# Editing a nanobody against a bacterial ATP-binding protein

The target was a bacterial ATP-binding protein, and the binder was a nanobody (VHH).

Target sequence: MPEIKSTAKIEHLQRLIEFVAGHAEKAGFNVKRINEIELAAEEALVNIFKYAYPGIDGDVVLDCRSENEVGFILEISDNGAPFNILEVPDPDVTAAISDREIGGLGVFFIKKMADEARYRRKGNYNILTLIFRKE

Starting nanobody: QVQLVESGGGLVQAGGSLRLSCAASGFTFRPLELHWYRQAPGKEREWVAAIHVETGETHYADSVKGRFTISRDNAKNTVYLQMNSLKPEDTAVYYCNVIAPGRGGRLKIYWGQGTQVTVSA

Predicted starting complex, target first:
Amino acid sequence: MPEIKSTAKIEHLQRLIEFVAGHAEKAGFNVKRINEIELAAEEALVNIFKYAYPGIDGDVVLDCRSENEVGFILEISDNGAPFNILEVPDPDVTAAISDREIGGLGVFFIKKMADEARYRRKGNYNILTLIFRKE
Amino acid sequence: QVQLVESGGGLVQAGGSLRLSCAASGFTFRPLELHWYRQAPGKEREWVAAIHVETGETHYADSVKGRFTISRDNAKNTVYLQMNSLKPEDTAVYYCNVIAPGRGGRLKIYWGQGTQVTVSA
Repeated sequence: MPEIKSTAKIEHLQRLIEFVAGHAEKAGFNVKRINEIELAAEEALVNIFKYAYPGIDGDVVLDCRSENEVGFILEISDNGAPFNILEVPDPDVTAAISDREIGGLGVFFIKKMADEARYRRKGNYNILTLIFRKE
Repeated sequence: QVQLVESGGGLVQAGGSLRLSCAASGFTFRPLELHWYRQAPGKEREWVAAIHVETGETHYADSVKGRFTISRDNAKNTVYLQMNSLKPEDTAVYYCNVIAPGRGGRLKIYWGQGTQVTVSA
């Protein structure tokens, strides 16, 4: 039910993450788990801004809710080009540091931090669902 | 080095057809998504069609559904956009766009230089 809509730009990232963290806090998640939720949300948003809207303006909608028996549910929707962020390959950790690009571990961490992650394309929308249990 | 070369654009009357091609080469890793975008004069670039490399699943913008078909030829590393029932509002530069893993597994976005499609009334 609670939602926030924003232009899909890095300059709005902090505000979007604060919205998510605030709702996780209201739902009774501890500091460690909130930090994990924030990391996963940040990496998801950065990848959406980059790949669903490559050099193109667009919007993103975040829905947060907490459901007994399920956990904290974060839904991130965009109307960009089809892109399943969960298909990004795991990083090659054997590569020399000089050959690695700076950053780029985020999708791996999404899969590690979220208890469930799902992608679907519905009509013209990409919908990413992340579920976090209290632990 | 990665190269994307579009071809097949031109001038066509409304109701006509064109087939665009995008020849892709130089990829180290298999692409994930192949897209067509277009940009009309004075407008923002917009997404037109997508094909998922692994599954072959296709998606289309509402403005082109039923008229455009995206496909690929794996043997030639070429993606096509068959454009039927063309309208003057389809006039644009059409761009091939590829999302593929680069070195170290991070995704990269590659653009072609574009091909002009002009649809006369």

The site on the target centred on a largely nonpolar surface formed by Tyr51, Pro54, Ala81, Pro82, Phe83, Val88 and Pro89, bordered by charged residues including Lys50, Glu87 and Glu101. The nanobody engaged it with its framework and all three binding loops (CDR1 to CDR3).

Nothing was assayed: all structures and effects on binding were model predictions. Numbering runs sequentially along each chain, without an antibody scheme, and residues below belong to the binder unless marked as the target's. Each trial was compared with the baseline, the best design up to that point.

## Trial 1

His59 to Tyr, Arg106 to Trp and Leu107 to Phe were together predicted to be damaging. In CDR2, Tyr59 kept the packing against target Pro82 and Arg121. In CDR3, Phe107 additionally reached target Ile85 and Glu87, while Trp106 exchanged a salt bridge to target Glu101 and a hydrogen bond for broader packing. Ile99 also lost target Tyr51. No single edit could be blamed.

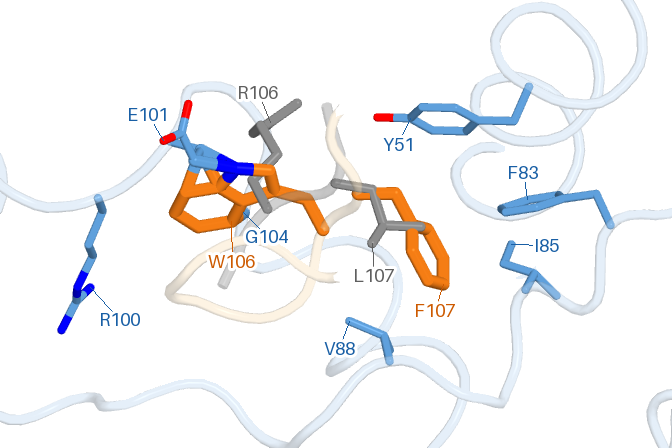
Leu107 to Phe and Arg106 to Trp near target Tyr51, Phe83 and Glu101, with old side chains gray, new ones orange and target residues blue. Dashes in these pictures mark polar contacts in a single prediction; a bond that most other predictions lack is treated as absent in the text.

## Trial 2

With Pro101 to Asn in CDR3, the modelled interface deteriorated. Both residues lay against target Pro89, but His52 lost its packing against target Glu87. Proline's rigidity may have helped position this particular baseline.

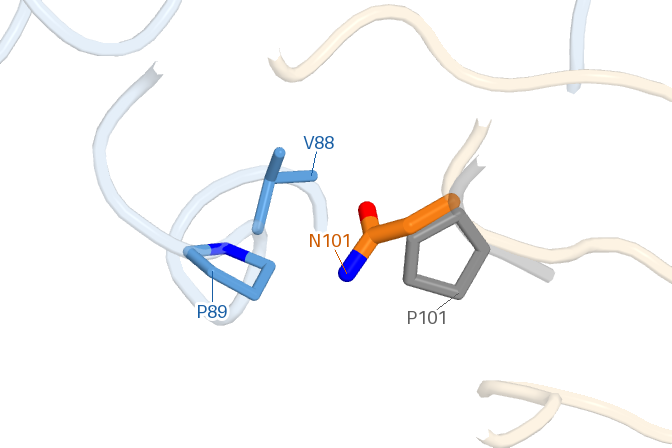
Pro101 to Asn beside target Val88 and Pro89.

## Trial 3

Ala50 to Leu in CDR2 was predicted to be severely damaging. Alanine's methyl group had rested on target Pro82, and the variant could not be placed reliably, suggesting little room for a larger side chain.

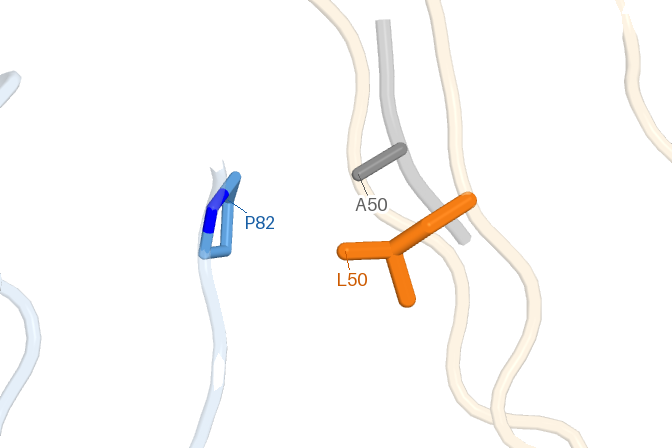
Ala50 to Leu beside target Pro82.

## Trial 4

Combining Leu32 to Phe, Ala50 to Val and Gly105 to Ile made the modelled interface deteriorate sharply, leaving no dependable binding mode. Leu32 in CDR1 had only grazed target Glu87, and Gly105 in CDR3 had brushed target Val88 and Pro89. Crowding at position 50 would fit trial 3, but all three edits added bulk.

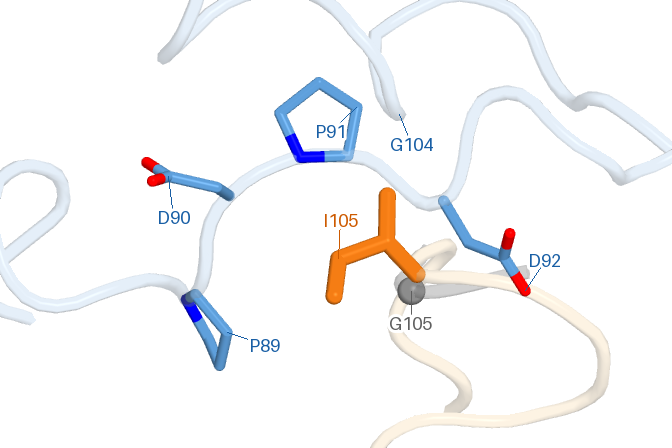
Gly105 to Ile near target Pro89, Asp90 and Pro91.

## Trial 5

The CDR3 edits Arg106 to Ser, Lys108 to His and Ile109 to Gln were jointly predicted to be damaging. The salt bridge to target Glu101 gave way to a hydrogen bond from Ser106 and packing from His108. Gln109 hydrogen-bonded to the backbone of target Lys50 but lacked isoleucine's contact with target Pro54. The binder shifted, and the new polar contacts apparently did not offset the losses.

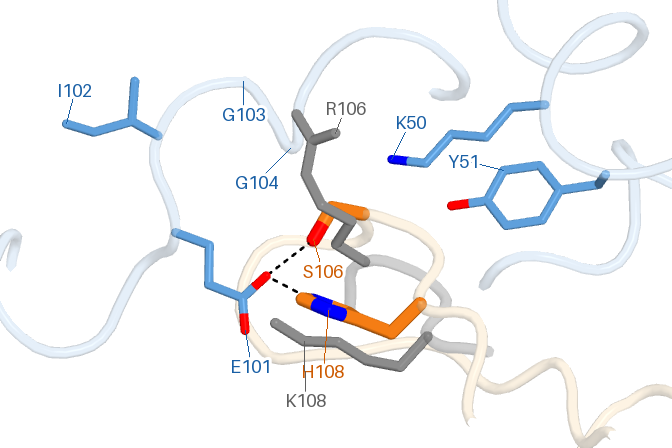
Arg106 to Ser and Lys108 to His near target Lys50, Tyr51 and Glu101.

## Trial 6

Arg106 to Thr was predicted to be advantageous and entered the baseline. Threonine still packed against target Glu101, although the salt bridge and a hydrogen bond to the backbone of target Ile102 were gone. Removing a flexible, positive side chain from near target Lys50 may have outweighed those losses. Trp and Ser had also removed that charge, but alongside other edits that obscured their effects.

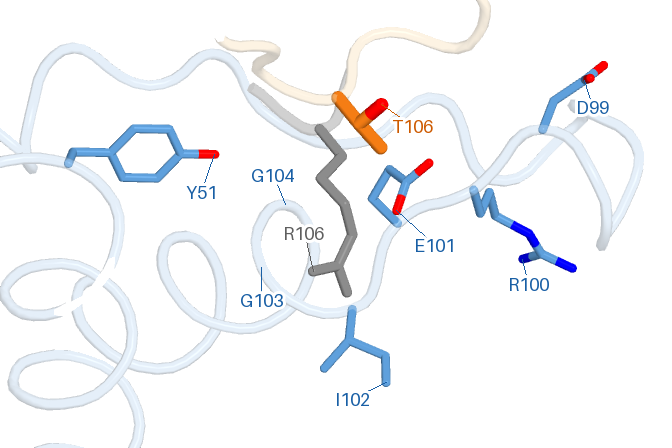
Arg106 to Thr near target Glu101, Ile102 and Gly104.

## Trial 7

The modelled interface deteriorated greatly with Leu32 to Ile, Ile99 to Phe and Ile109 to His. Each residue gained contacts: Ile32 with target Phe83 and Val88, Phe99 with target Lys50, and His109 through hydrogen bonds to the backbone of target Lys50 and Tyr51. However, Leu107 lost its backbone hydrogen bond and packing with target Tyr51, and Pro101 left target Pro89. The new rings may have displaced CDR3.

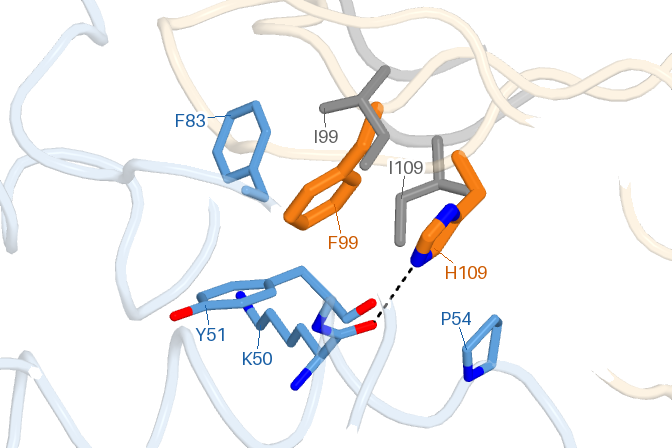
Ile109 to His and Ile99 to Phe near target Lys50, Tyr51, Pro54 and Phe83.

## Trial 8

Glu54 to Arg, a charge reversal in CDR2, was predicted to be highly damaging and gave no trustworthy complex. Glu54 had made no consistent contact with the target, so the contacts did not explain the result.

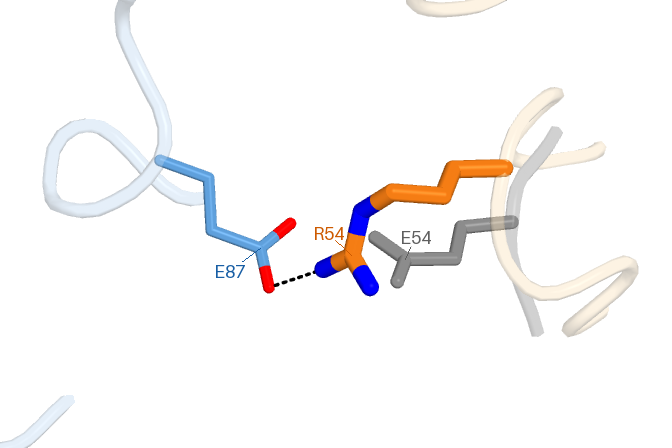
Glu54 to Arg near target Glu87.

## Trial 9

His52 to Phe in CDR2 improved the modelled interface and was carried forward. Histidine had hydrogen-bonded to and packed against target Glu87, whereas phenylalanine lay against target Pro82 and Tyr119, rings that plausibly suited a nonpolar aromatic partner. Leu32 gained packing with target Glu87 and Val88, and Glu33 hydrogen-bonded to the backbone of target Asn84. Contacts from His35 to target Ala81 and from Ile109 to target Lys50 were lost.

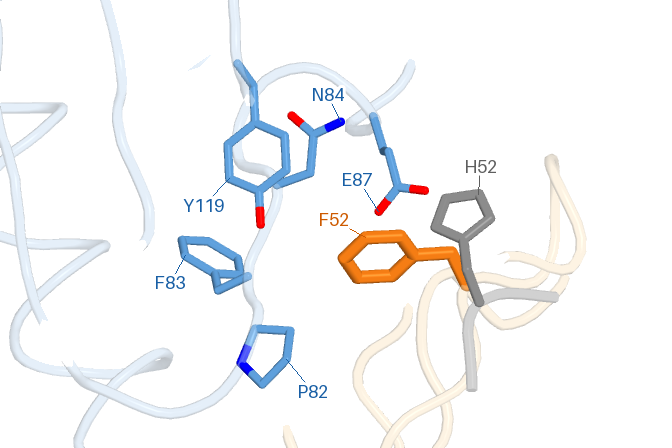
His52 to Phe among target Pro82, Asn84, Glu87 and Tyr119.

## Trial 10

Leu32 to Phe, Lys108 to Tyr and Ile109 to Val were predicted to be strongly damaging as a set. Phe32 added contact with target Phe83, but Tyr108 replaced a salt bridge to target Glu101 with a hydrogen bond, and the shorter Val109 no longer reached target Pro54. Their individual effects were not separable.

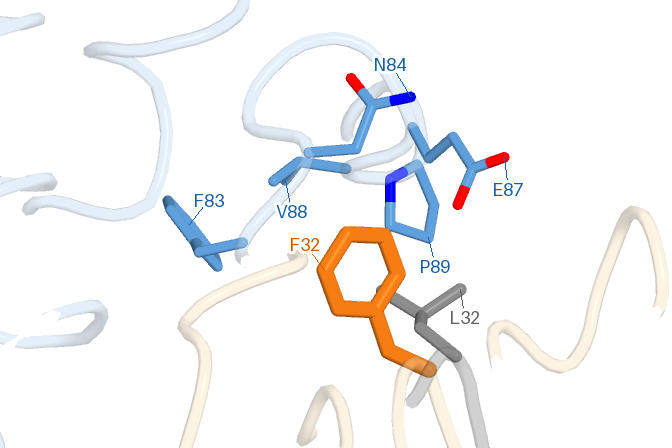
Leu32 to Phe near target Phe83, Glu87 and Val88.

## Trial 11

After Pro31 to Arg in CDR1, the modelled interface deteriorated severely and the binder's placement became uncertain. Pro31 had no steady partner on the target, so any role was probably indirect, perhaps in shaping the loop.

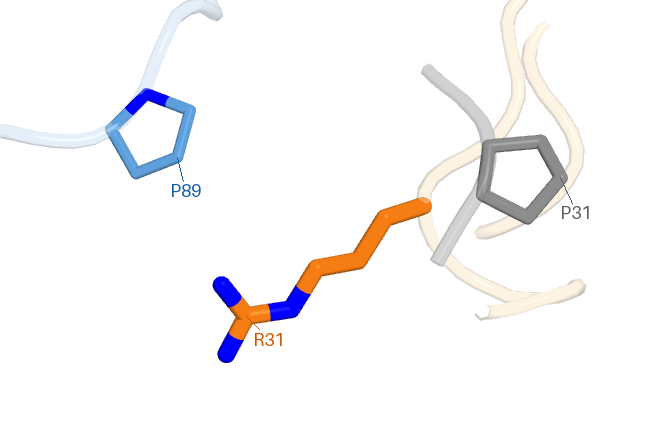
Pro31 to Arg near target Pro89, with the variant laid onto the baseline's pose.

## Trial 12

Pro101 to Asn, now made alongside Phe52 and Thr106, was predicted to be tolerated, with essentially no net change, and the baseline stood. Contact with target Pro89 persisted. Phe52 gained target Asn84, while Thr106 lost target Gly104 and Lys108 lost its salt bridge. The contrast with trial 2 suggested that proline's value depended on the surrounding design.

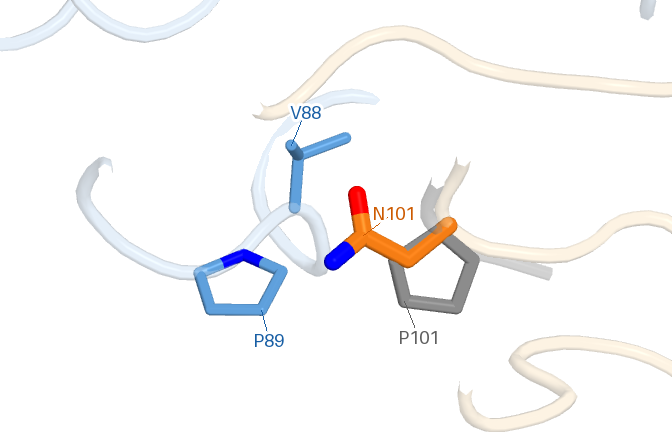
Pro101 to Asn next to target Val88 and Pro89.

## Trial 13

Glu54 to Leu was predicted to be very damaging, and no reliable arrangement emerged. Glu54 had only skimmed target Glu87. Since both Arg and Leu fared badly, glutamate may have supported CDR2 in a way the contacts did not reveal.

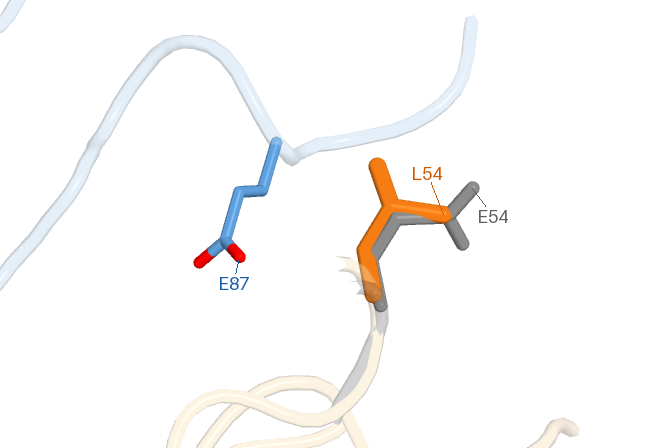
Glu54 to Leu near target Glu87, with the variant superimposed on the baseline's pose.

## Trial 14

Leu32 to Arg caused the modelled interface to deteriorate markedly. Arginine hydrogen-bonded to the backbone of target Glu87 and reached target Pro89, but gave up leucine's packing against target Val88. A long, charged side chain probably suited this partly nonpolar spot poorly, despite the acidic neighbour.

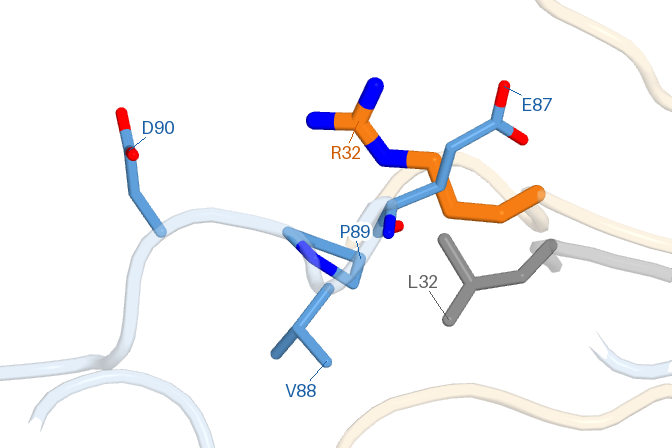
Leu32 to Arg near target Glu87, Val88 and Pro89.

## Trial 15

Gly104 to Met in CDR3 was predicted to be severely damaging. Glycine had lightly touched target Pro91, Arg100, Gly104 and Leu105, whereas methionine packed against target Ala95. The loop may have needed glycine's small size or backbone freedom.

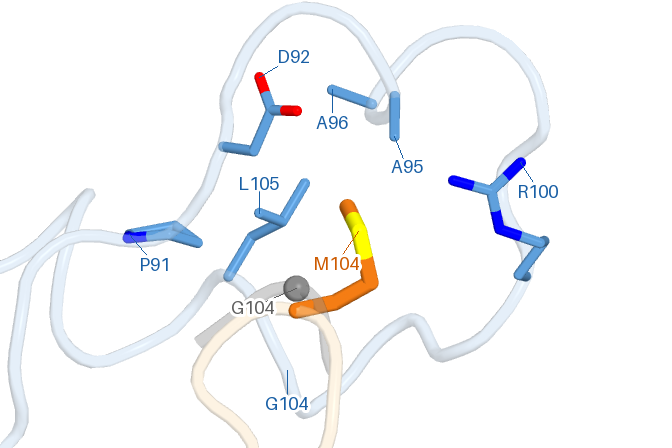
Binder Gly104 to Met near target Pro91, Ala95 and Arg100.

## Trial 16

With Pro31 to Arg, Glu33 to Ile and Pro101 to Asn, the modelled interface deteriorated drastically, and no credible complex remained. Glu33 had packed against target Phe83 and hydrogen-bonded to the backbone of target Asn84, which an isoleucine side chain cannot do. Arg31 alone had been similarly disruptive, however, so the effect of Ile33 remained unknown.

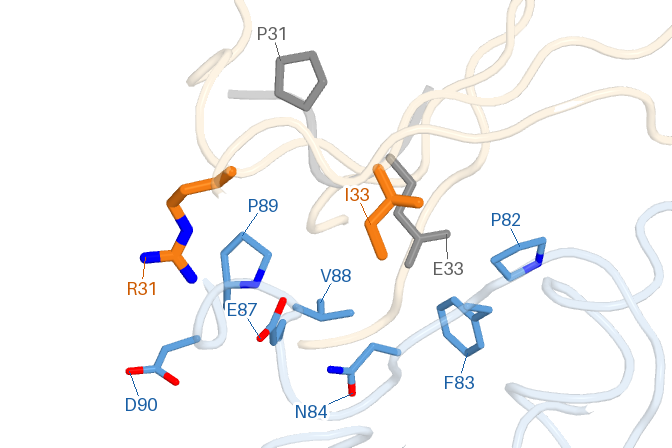
Glu33 to Ile and Pro31 to Arg near target Phe83, Asn84, Glu87 and Pro89.

## Trial 17

Pro101 to Asn, Leu107 to Phe and Ile109 to Met were together predicted to be advantageous and were kept. Phe107 preserved the backbone hydrogen bond to target Tyr51 and the packing against target Tyr51, Phe83 and Val88, and extended to target Ile85 and Val107. Met109 still spanned target Tyr51 and Pro54, while Asn101 only grazed target Val88 and Pro89.

Gly105 gained a backbone-to-backbone hydrogen bond with target Val107, although Leu32 lost target Val88, Thr106 lost target Gly104 and Lys108 lost its salt bridge. Fuller nonpolar packing and the new bond plausibly outweighed these losses. Phe107 had also appeared in the damaging set of trial 1, so the credit belonged to the combination.

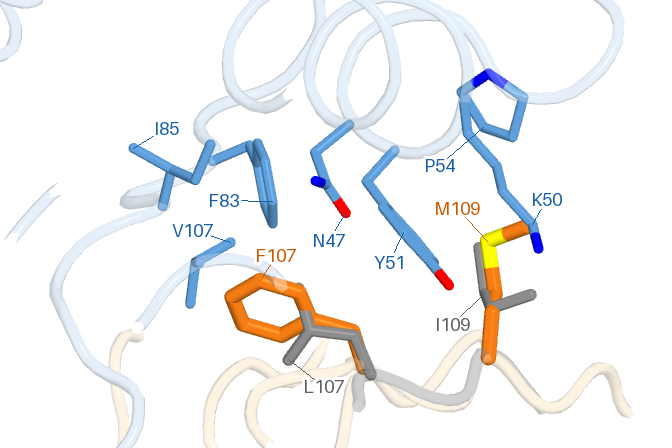
Leu107 to Phe and Ile109 to Met among target Tyr51, Pro54, Phe83, Ile85 and Val107.

## The best design and what the target favored

The best design carried His52 to Phe, Pro101 to Asn, Arg106 to Thr, Leu107 to Phe and Ile109 to Met. Its interface was modelled with confidence and was predicted to be far better than the starting one.

Final nanobody: QVQLVESGGGLVQAGGSLRLSCAASGFTFRPLELHWYRQAPGKEREWVAAIFVETGETHYADSVKGRFTISRDNAKNTVYLQMNSLKPEDTAVYYCNVIANGRGGTFKMYWGQGTQVTVSA

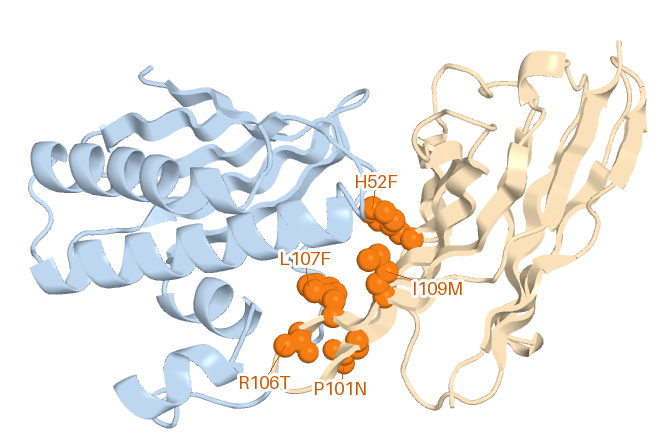
The whole final complex, with the target pale blue, the binder pale orange and side chains that differ from the start as orange spheres.

The predictions favored nonpolar coverage of two adjoining patches. Around target Pro82, this meant an aromatic Phe52 and a small Ala50, supported by His35, Trp47 and His59. Around target Tyr51, Pro54 and Phe83, it meant Ile99, a large hydrophobic residue at 107 with its backbone bonded to target Tyr51, and Ile or Met at 109, with framework Tyr37 and Trp111 also covering target Pro54. Near target Lys50 and Glu101, neutral Thr was preferred to Arg at 106.

The predictions disfavored added bulk at Ala50 or Gly104, arginine in place of Pro31 or Leu32, and either replacement of Glu54. Extra hydrogen bonds or salt bridges were no guarantee of stronger predicted binding, and residues that scarcely touched the target were not necessarily free to change.